A histidine sits at the center of this site, on a helix where glutamates line up on either side and greasy residues fill the gaps. It can hydrogen-bond, it can stack, and several loops of the binder reach for it. The target is a DUF1870 family protein from Erwinia, and the binder is a nanobody. Every structure and every change in binding described here is computed, resting on how favorably a structure prediction model rates each variant's interface; nothing is measured.

Target sequence: MNYLELQALRHIFLLSIEEAASYIAKDNDPAAWKKRELGQEEISEKIIHRFEELLIQRQHHMNAIIDKINLRIGNNTMKYFPTFEEFKQARPGEDLLAWKTYQSVAAELYSRGLERLC

Starting nanobody: QVQLVESGGGLVQAGGSLRLSCAASRRTDDIQVMAWFRQAPGKEREFVAKIYFIFAYETYGDSVKGRFTISRDNAEYLVYLQMDSLKPEDTAVYYCAAVIVGESPPTEDDYVYWGQGTQVTVSS

This is the structural model for those sequences.
């Protein structure tokens, strides 16, 4: 993983630099995160591990929804939650990364023409 | 359930090369890391190399760094161990192992799927 791929992953998961420092690196150091995205600091195995876990979860979510679409189950719409508070009300007990992963899946399926957002 | 099958072991002279292969079943797509371990007779099992399946991030045990290369096939659940500059000390049974998705980089105890092993013998 290089510094450009790291930035691309942060964008794919809709993470701010602050959120990436808090929830991915778990060091609460946005300045260190900026250095990693500039190629000025090494990307640790912990960061690589965490993004691989998130990508696996994202792909599982997306495949499950695509399977329902292919079986003509549902109405090809997906709820989209502009704020974490709205997501928590609909999905109690889920954290910020769950919200970001859900939003990333919804945005991707919309961009593919597979889901409308509501 | 994941089944792991190793192949490519054998007898080789010191300074020679071998390539091991490990095939994982297609029953699960939640494999995060695949690894090679080895065990010589009368010794503890030793970490050799691991690879993250999506990002192809590799780590190596100190005794094999610079001589062994782990790689994966994108189209198949296949992992390879290219072993160069082999030494008699590399003689062991080599095991393929796999970790399903977890929160932390794996330690040996995190590997839940293991192959039966393939023998590598390096003669002087």
């Amino acid at each position: 993983m290089n510094y450009l791929e790291l930035q691309a992953l942060r964008h794919i998961f809709l993470l701010s630099i602050e959120e990436a420092a808090s929830y991915i690196a778990k060091d609460n150091d946005p300045a260190a995160w900026k250095k990693r995205e500039l190629g000025q600091e090494e990307i640790s195995e912990k960061i690589i591990h965490r993004f691989e876990e998130l990508l696996i979860q994202r792909q599982h979510h997306m495949n499950a929804i695509i399977d329902k679409i292919n079986l003509r189950i549902g109405n090809n719409t997906m709820k989209y939650f502009p704020t974490f508070e709205e997501f928590k009300q609909a999905r109690p007990g889920e954290d910020l990364l769950a919200w970001k992963t859900y939003q990333s899946v919804a945005a991707e399926l919309y961009s593919r023409g597979l889901e409308r957002l509501c | 359930q994941v089944q792991l099958v190793e192949s490519g072991g054998g007898l080789v002279q010191a300074g020679g090369s071998l390539r091991l292969s490990c095939a994982a079943s297609r029953r699960t797509d939640d494999i995060q890391v695949m690894a090679w371990f080895r065990q010589a007779p009368g010794k503890e099992r030793e970490f050799v190399a691991k690879i993250y399946f999506i990002f192809a991030y590799e780590t190596y045990g100190d005794s094999v760094k610079g001589r062994f290369t782990i790689s994966r096939d994108n189209a198949e659940y296949l992992v390879y161990l290219q072993m160069d500059s082999l030494k008699p000390e590399d003689t062991a049974v080599y095991y393929c192992a796999a970790v399903i998705v977890g929160e932390s980089p794996p330690t040996e105890d995190d590997y839940v799927y293991w192959g039966q092993g393939t023998q590598v013998t390096v003669s002087s």

Numbering simply counts along each chain as shown, not by an antibody scheme. The central histidine is the target's H49. Around it lie the target's E45, E52 and E53, with I48, L55 and I56 among the greasy neighbors. The nanobody meets them mostly through its second and third binding loops, CDR2 and CDR3, with a little help from CDR1. Each variant below is compared with the running best, which at first is the starting nanobody.

### Trial 1: Y57S

Y57 sits late in the binder's CDR2, where its ring packs against the target's E45 and I48. The edit puts a small, polar serine there. Would Y57S be a gain or a loss for binding to the target?

Prediction: A loss, of plain size. The model settles on no pose it trusts, so there are no new contacts to read. A likely reason is that serine is too small to replace the ring's packing surface. The running best is unchanged.

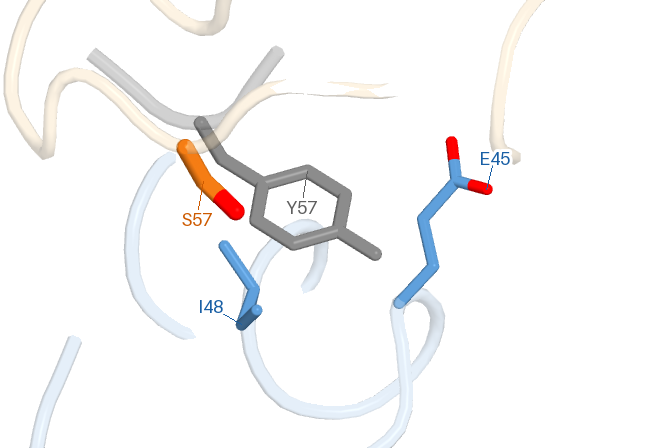
Y57S in close-up, with the old side chain gray, the new one orange and the target's E45 and I48 blue. The close-ups each come from a single predicted structure, whose polar contacts are dashed; the text counts only contacts that most of the models share.

### Trial 2: P105F

P105, in the binder's CDR3, packs on the target's E45, K46 and H49. The edit swaps this compact ring for a large aromatic one. Characterise the binding outcome of P105F.

Prediction: Impaired binding, by a plain margin. No reliable pose emerges, so the fate of those three contacts is unknown. Phenylalanine is much bulkier than proline, and may not fit the same space. The running best stays.

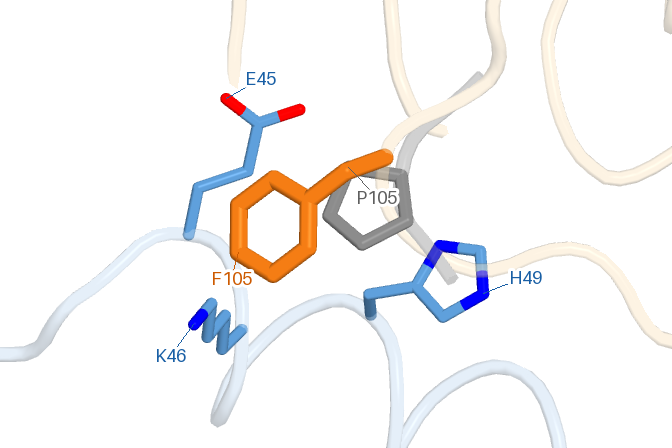
P105F laid onto the earlier design's pose, beside the target's E45, K46 and H49.

### Trial 3: P105S

The same proline, touching the same three target residues, now becomes a small, polar serine. Does the P105S variant weaken or strengthen the association of the binder with the target?

Prediction: Weakens it, again plainly. Here too the model offers no dependable pose. Serine has less greasy surface than proline, which probably costs packing. The running best is kept.

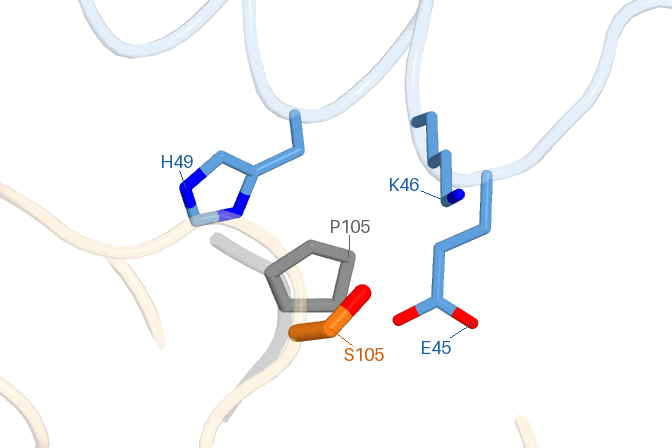
P105S laid onto the earlier design's pose, with the target's E45, K46 and H49.

### Trial 4: Y52F + S104D

Y52 in the binder's CDR2 hydrogen-bonds to the target's E45 and H49 and packs on both, and on E52. S104 in CDR3 makes a backbone hydrogen bond to H49. One edit removes a hydroxyl; the other adds a negative charge. Predict the direction in which Y52F + S104D shifts affinity for the target.

Prediction: Downward; affinity likely drops, to a plain degree. Neither new residue has a trustworthy placement. Phenylalanine cannot make tyrosine's side-chain hydrogen bonds, which may contribute, but the pair cannot be untangled. The running best does not change.

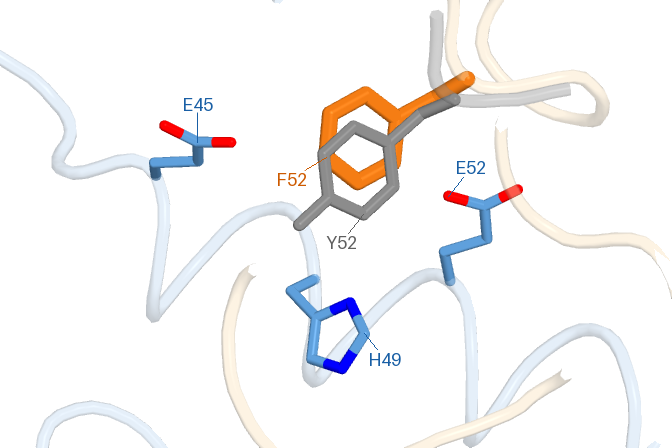
The Y52F edit in close-up, with the target's E45, H49 and E52.

### Trial 5: F55L

F55, in the binder's CDR2, packs on the target's M1, L9, I48, F51, E52 and L55. The edit trades its aromatic ring for a smaller, branched greasy chain. Does F55L confer improved recognition of the target?

Prediction: Yes, recognition improves, and by a large margin. L55 of the binder packs on the same six target residues and adds a backbone hydrogen bond to E52. Nearby, the binder's Y52 now also packs on I48, while Q32 loses its hydrogen bond to the backbone of H49. Leucine's smaller size probably suits this greasy patch better. F55L is carried forward in the new running best.

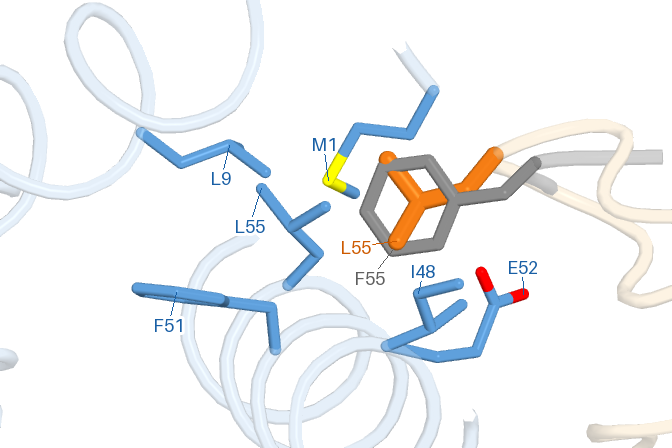
F55L in close-up among the target's M1, L9, I48, F51, E52 and L55.

### Trial 6: D29R + Y52D

D29, in CDR1, packs on the target's H60. Y52 hydrogen-bonds to E45 and packs on E45, I48, H49 and E52. The edits reverse the charge at the first position and put a negative charge at the second. Pick the right word for the D29R + Y52D variant's binding: stronger or weaker?

Prediction: Weaker, by a large margin. The model gives no pose worth reading. Aspartate at position 52 would face the target's E45 and E52, so like charges probably repel; the share owed to D29R is unknown. The running best remains.

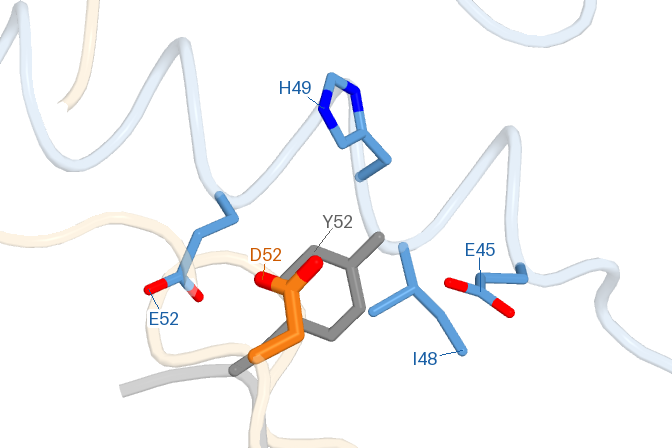
The Y52D edit laid onto the earlier design's pose, with the target's E45, I48, H49 and E52.

### Trial 7: S104L

S104 in CDR3 holds H49 through a backbone hydrogen bond. The edit replaces a small polar side chain with a larger greasy one. Would S104L be a gain or a loss for binding to the target?

Prediction: A loss, and a large one. The binder lands in a different pose, where L104 packs on the target's H61 and A64 and its backbone hydrogen-bonds to H61. The added bulk may be hard to fit in the original arrangement. The running best stands.

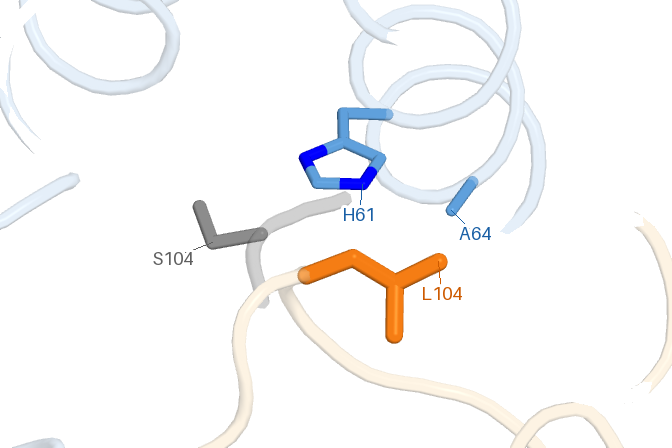
S104L in its new pose, with the old binder laid onto it, near the target's H61 and A64.

### Trial 8: V99N + V101P

Both valines belong to CDR3. V99 has no steady contact with the target, while V101 packs on the target's E53 and I56. One edit brings in a polar side chain, the other a rigid proline. Characterise the binding outcome of V99N + V101P.

Prediction: Improved binding, by a plain margin. Yet N99 still has no steady contact, and P101 only grazes E53 and I56. The contacts do not explain the gain, and the two edits cannot be credited separately. Both are carried forward in the new running best.

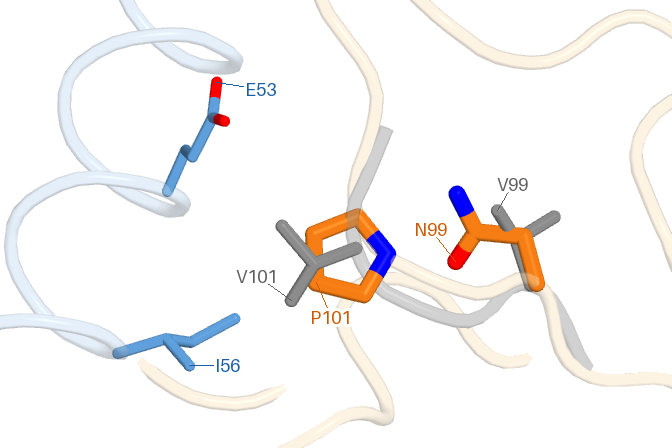
V99N + V101P in close-up, with the target's E53 and I56.

### Trial 9: P101D + P106E

In CDR3, P101 lightly touches the target's E53 and I56, and P106 brushes H49. Both prolines become acids. Does the P101D + P106E variant weaken or strengthen the association of the binder with the target?

Prediction: Weakens it, by a large margin. D101 finds no steady contact, and E106 sits close to the target's E45. S104 loses its backbone hydrogen bond to H49, and P105 its packing on E45 and K46. Repulsion between acids is a likely cause, though the edits came together. The running best is untouched.

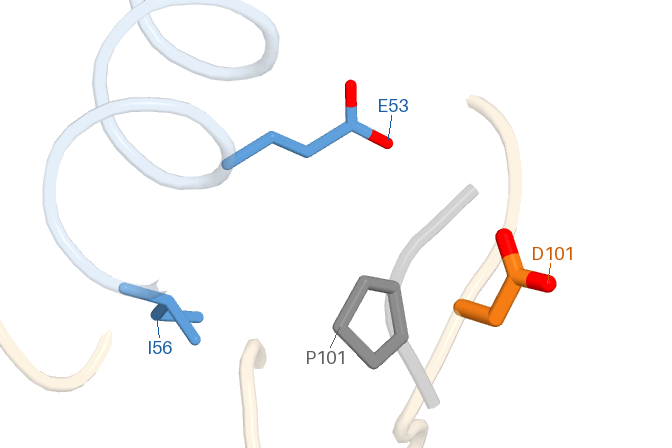
The P101D edit in close-up, with the target's E53 and I56.

### Trial 10: K50R

K50, in CDR2, forms a salt bridge with the target's E45. The edit keeps the positive charge but changes the group that carries it. Predict the direction in which K50R shifts affinity for the target.

Prediction: Downward; affinity likely drops, plainly. R50 of the binder still forms the salt bridge with E45, so the listed contacts do not account for the loss. Arginine's larger head group may fit less well. The running best holds.

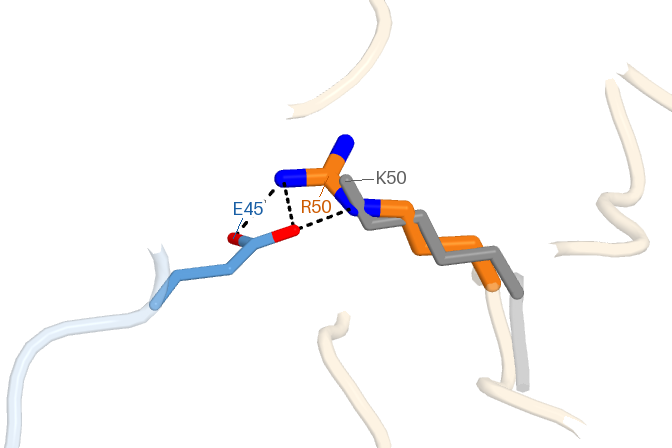
K50R in close-up, with the target's E45.

### Trial 11: D29Y + I31L

These CDR1 residues lie at the rim: D29 lightly touches the target's I56 and H60, and I31 grazes I56. Does D29Y + I31L confer improved recognition of the target?

Prediction: No; recognition is unaffected, or nearly so. Y29 and L31 make the same light touches as before, while Q32 stops packing on the target's E52. Contacts this slight probably carry little weight. The edits are not adopted.

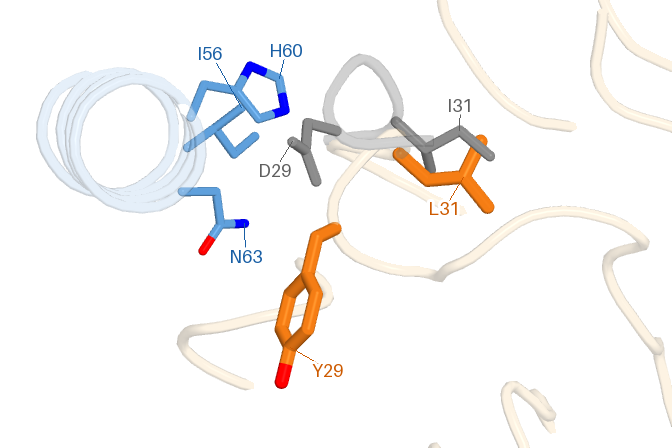
D29Y + I31L in close-up, with the target's I56, H60 and N63.

### Trial 12: G102N + E103N

G102 in CDR3 makes a backbone hydrogen bond to H49, and neighboring E103 lightly touches the target's H49 and R50. Both become asparagine. Pick the right word for the G102N + E103N variant's binding: stronger or weaker?

Prediction: Weaker, by a plain margin. N102 keeps the backbone bond, and N103 grazes E53 as well as H49 and R50. Q32 no longer packs on E52. Losing a negative charge near the target's R50 may matter, but the edits cannot be separated. The running best stays in place.

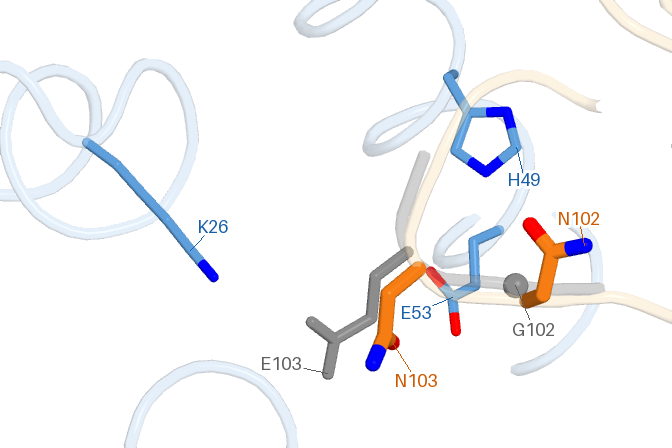
G102N + E103N in close-up, with the target's K26, H49 and E53.

### Trial 13: I54K + L55I

In CDR2, the binder's I54 packs on the target's E52, L55 and I56, with a backbone hydrogen bond to E52. The binder's L55 makes a backbone bond to E52 too, and packs on M1, L9, F51, E52 and the target's own L55. Would I54K + L55I be a gain or a loss for binding to the target?

Prediction: A loss, and a large one. The pose shifts, although both residues keep their partners and I55 also packs on I48. Lysine puts a charge beside the greasy L55 and I56 of the target, a plausible cost, but I55 may share the blame. The running best is retained.

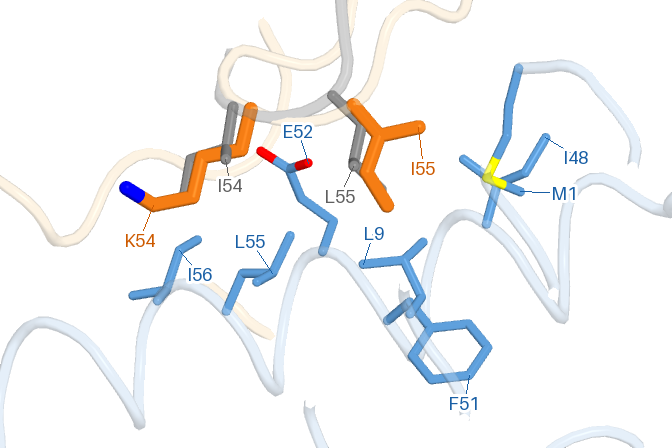
I54K + L55I in close-up, with the target's M1, L9, I48, F51, E52, L55 and I56.

### Trial 14: S104L

This edit returns, now with N99 and P101 in the background. S104 again makes its backbone hydrogen bond to H49. Characterise the binding outcome of S104L.

Prediction: Impaired binding, this time by a plain margin. L104 keeps the backbone bond, and D29 gains a hydrogen bond to the target's N63. These contacts do not explain the loss; leucine's extra bulk is a possible cause. The running best keeps its serine.

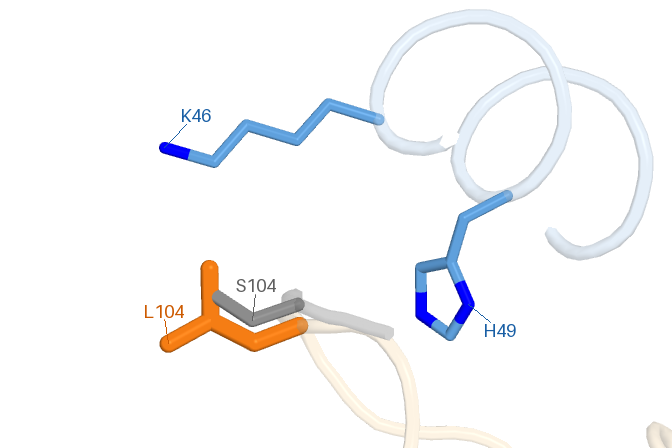
S104L in close-up, with the target's K46 and H49.

### Trial 15: I54F

I54 packs on the target's E52, L55 and I56 and makes its backbone bond to E52. The edit stays greasy but brings in a large ring. Does the I54F variant weaken or strengthen the association of the binder with the target?

Prediction: Weakens it, plainly. F54 keeps every one of those contacts and adds packing on Q59, so more contact does not mean a better prediction here. The ring may simply be too large for the spot. The running best carries on.

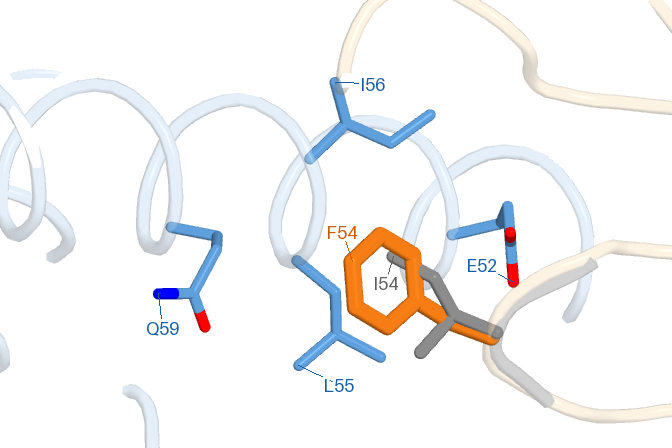
I54F in close-up, with the target's E52, L55, I56 and Q59.

### Trial 16: P106L

P106, in CDR3, lightly touches H49. The edit gives it a more flexible greasy side chain. Predict the direction in which P106L shifts affinity for the target.

Prediction: Downward; affinity likely drops, by a plain margin. L106 has no steady contact. P101 now packs on I56 and S104 on H49, but P105 loses its packing on E45 and K46. Giving up proline's rigidity may disturb the loop. The running best persists.

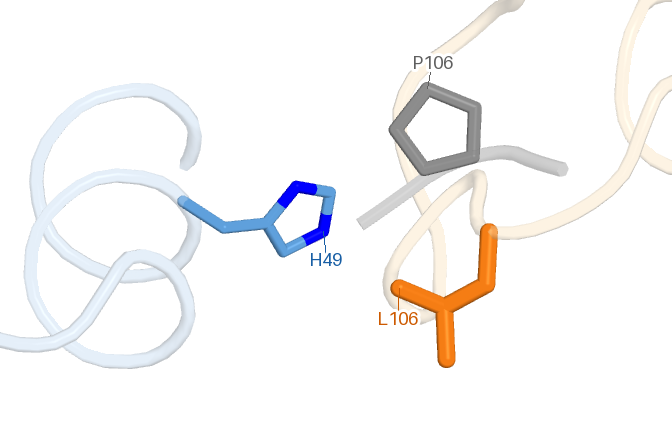
P106L in close-up, with the target's H49.

### Trial 17: Y52F + I54F

Y52 hydrogen-bonds to E45 and H49 and packs on E45, I48, H49 and E52. I54 packs on E52, L55 and I56 of the target, with its backbone bonded to E52. Both become phenylalanine. Does Y52F + I54F confer improved recognition of the target?

Prediction: No, recognition worsens, by a large margin. The model commits to no pose. I54F alone already lowers the prediction, though less severely; losing the hydroxyl at position 52 probably adds to the cost. The running best is as before.

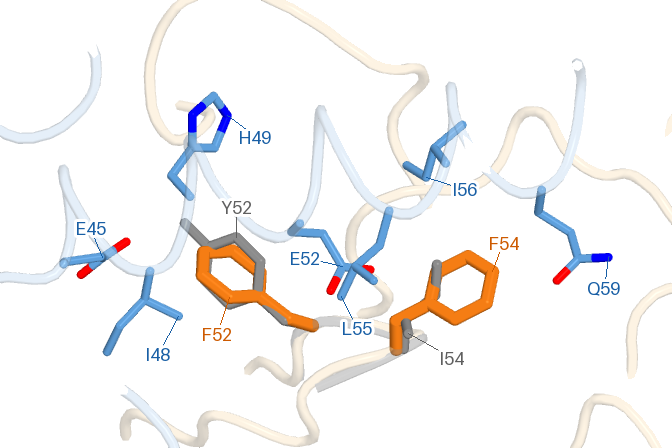
Y52F + I54F in close-up, with the target's E45, I48, H49, E52, L55, I56 and Q59.

### Trial 18: P105W

P105 packs on the target's E45, K46 and H49. The edit introduces the largest aromatic side chain. Pick the right word for the P105W variant's binding: stronger or weaker?

Prediction: Weaker, by a large margin. The binder moves to a different pose, where W105 packs on the target's H61, F87, T101 and Y102 and its backbone hydrogen-bonds to R91. Tryptophan is probably too big for proline's place. The running best is unchanged.

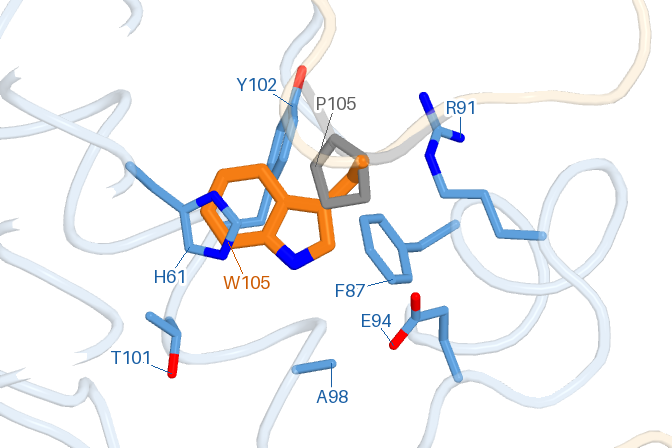
P105W in its new pose, with the old binder laid onto it, near the target's H61, F87, R91, E94, A98, T101 and Y102.

### What this target wants from a binder

The overall best is the starting nanobody with F55L + V99N + V101P. It is predicted to bind far better than the start, and the model has moderate confidence in its interface.

Final nanobody: QVQLVESGGGLVQAGGSLRLSCAASRRTDDIQVMAWFRQAPGKEREFVAKIYFILAYETYGDSVKGRFTISRDNAEYLVYLQMDSLKPEDTAVYYCAANIPGESPPTEDDYVYWGQGTQVTVSS

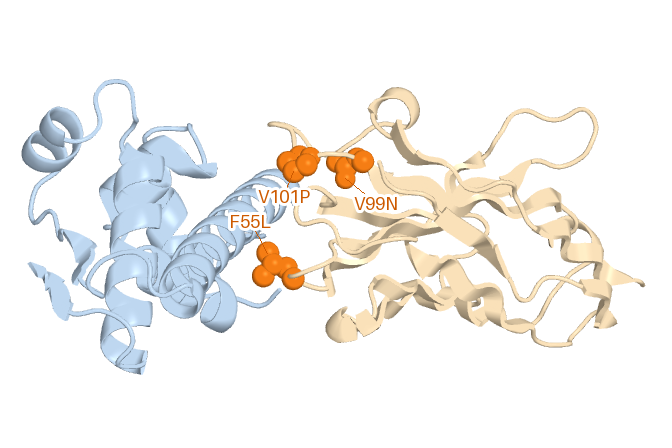
The whole final complex, target pale blue and binder pale orange, with the side chains that differ from the start as orange spheres.

The predictions favor a CDR2 that matches the helix's mix of acid and grease. At position 50, a positive charge pairs with the target's E45, and lysine is preferred to arginine. At 52, tyrosine offers both a ring and a hydroxyl to E45 and H49; every variant that changes it fares worse, though always alongside another edit. At 57, tyrosine's packing is preferred to serine. Position 55 wants a mid-sized greasy side chain: leucine clearly beats phenylalanine, while isoleucine is tried only beside I54K. Position 54 favors isoleucine over the bulkier phenylalanine, and lysine looks poor there, with the same caveat.

In CDR3, compactness is the theme. Proline at 105 outranks serine, phenylalanine and tryptophan. Serine at 104 outranks leucine in two backgrounds, while its backbone, like that of G102, holds H49. Proline at 106 is preferred to leucine. N99 and P101 help as a pair, for reasons the contacts do not reveal.

What to avoid is extra negative charge facing E45 and E52, and large side chains forced into the tight spots at 54, 104 and 105. The rim of CDR1, at 29 and 31, appears more forgiving. Keeping or adding a contact is no guarantee: K50R and I54F both hold theirs and are still predicted to bind less well.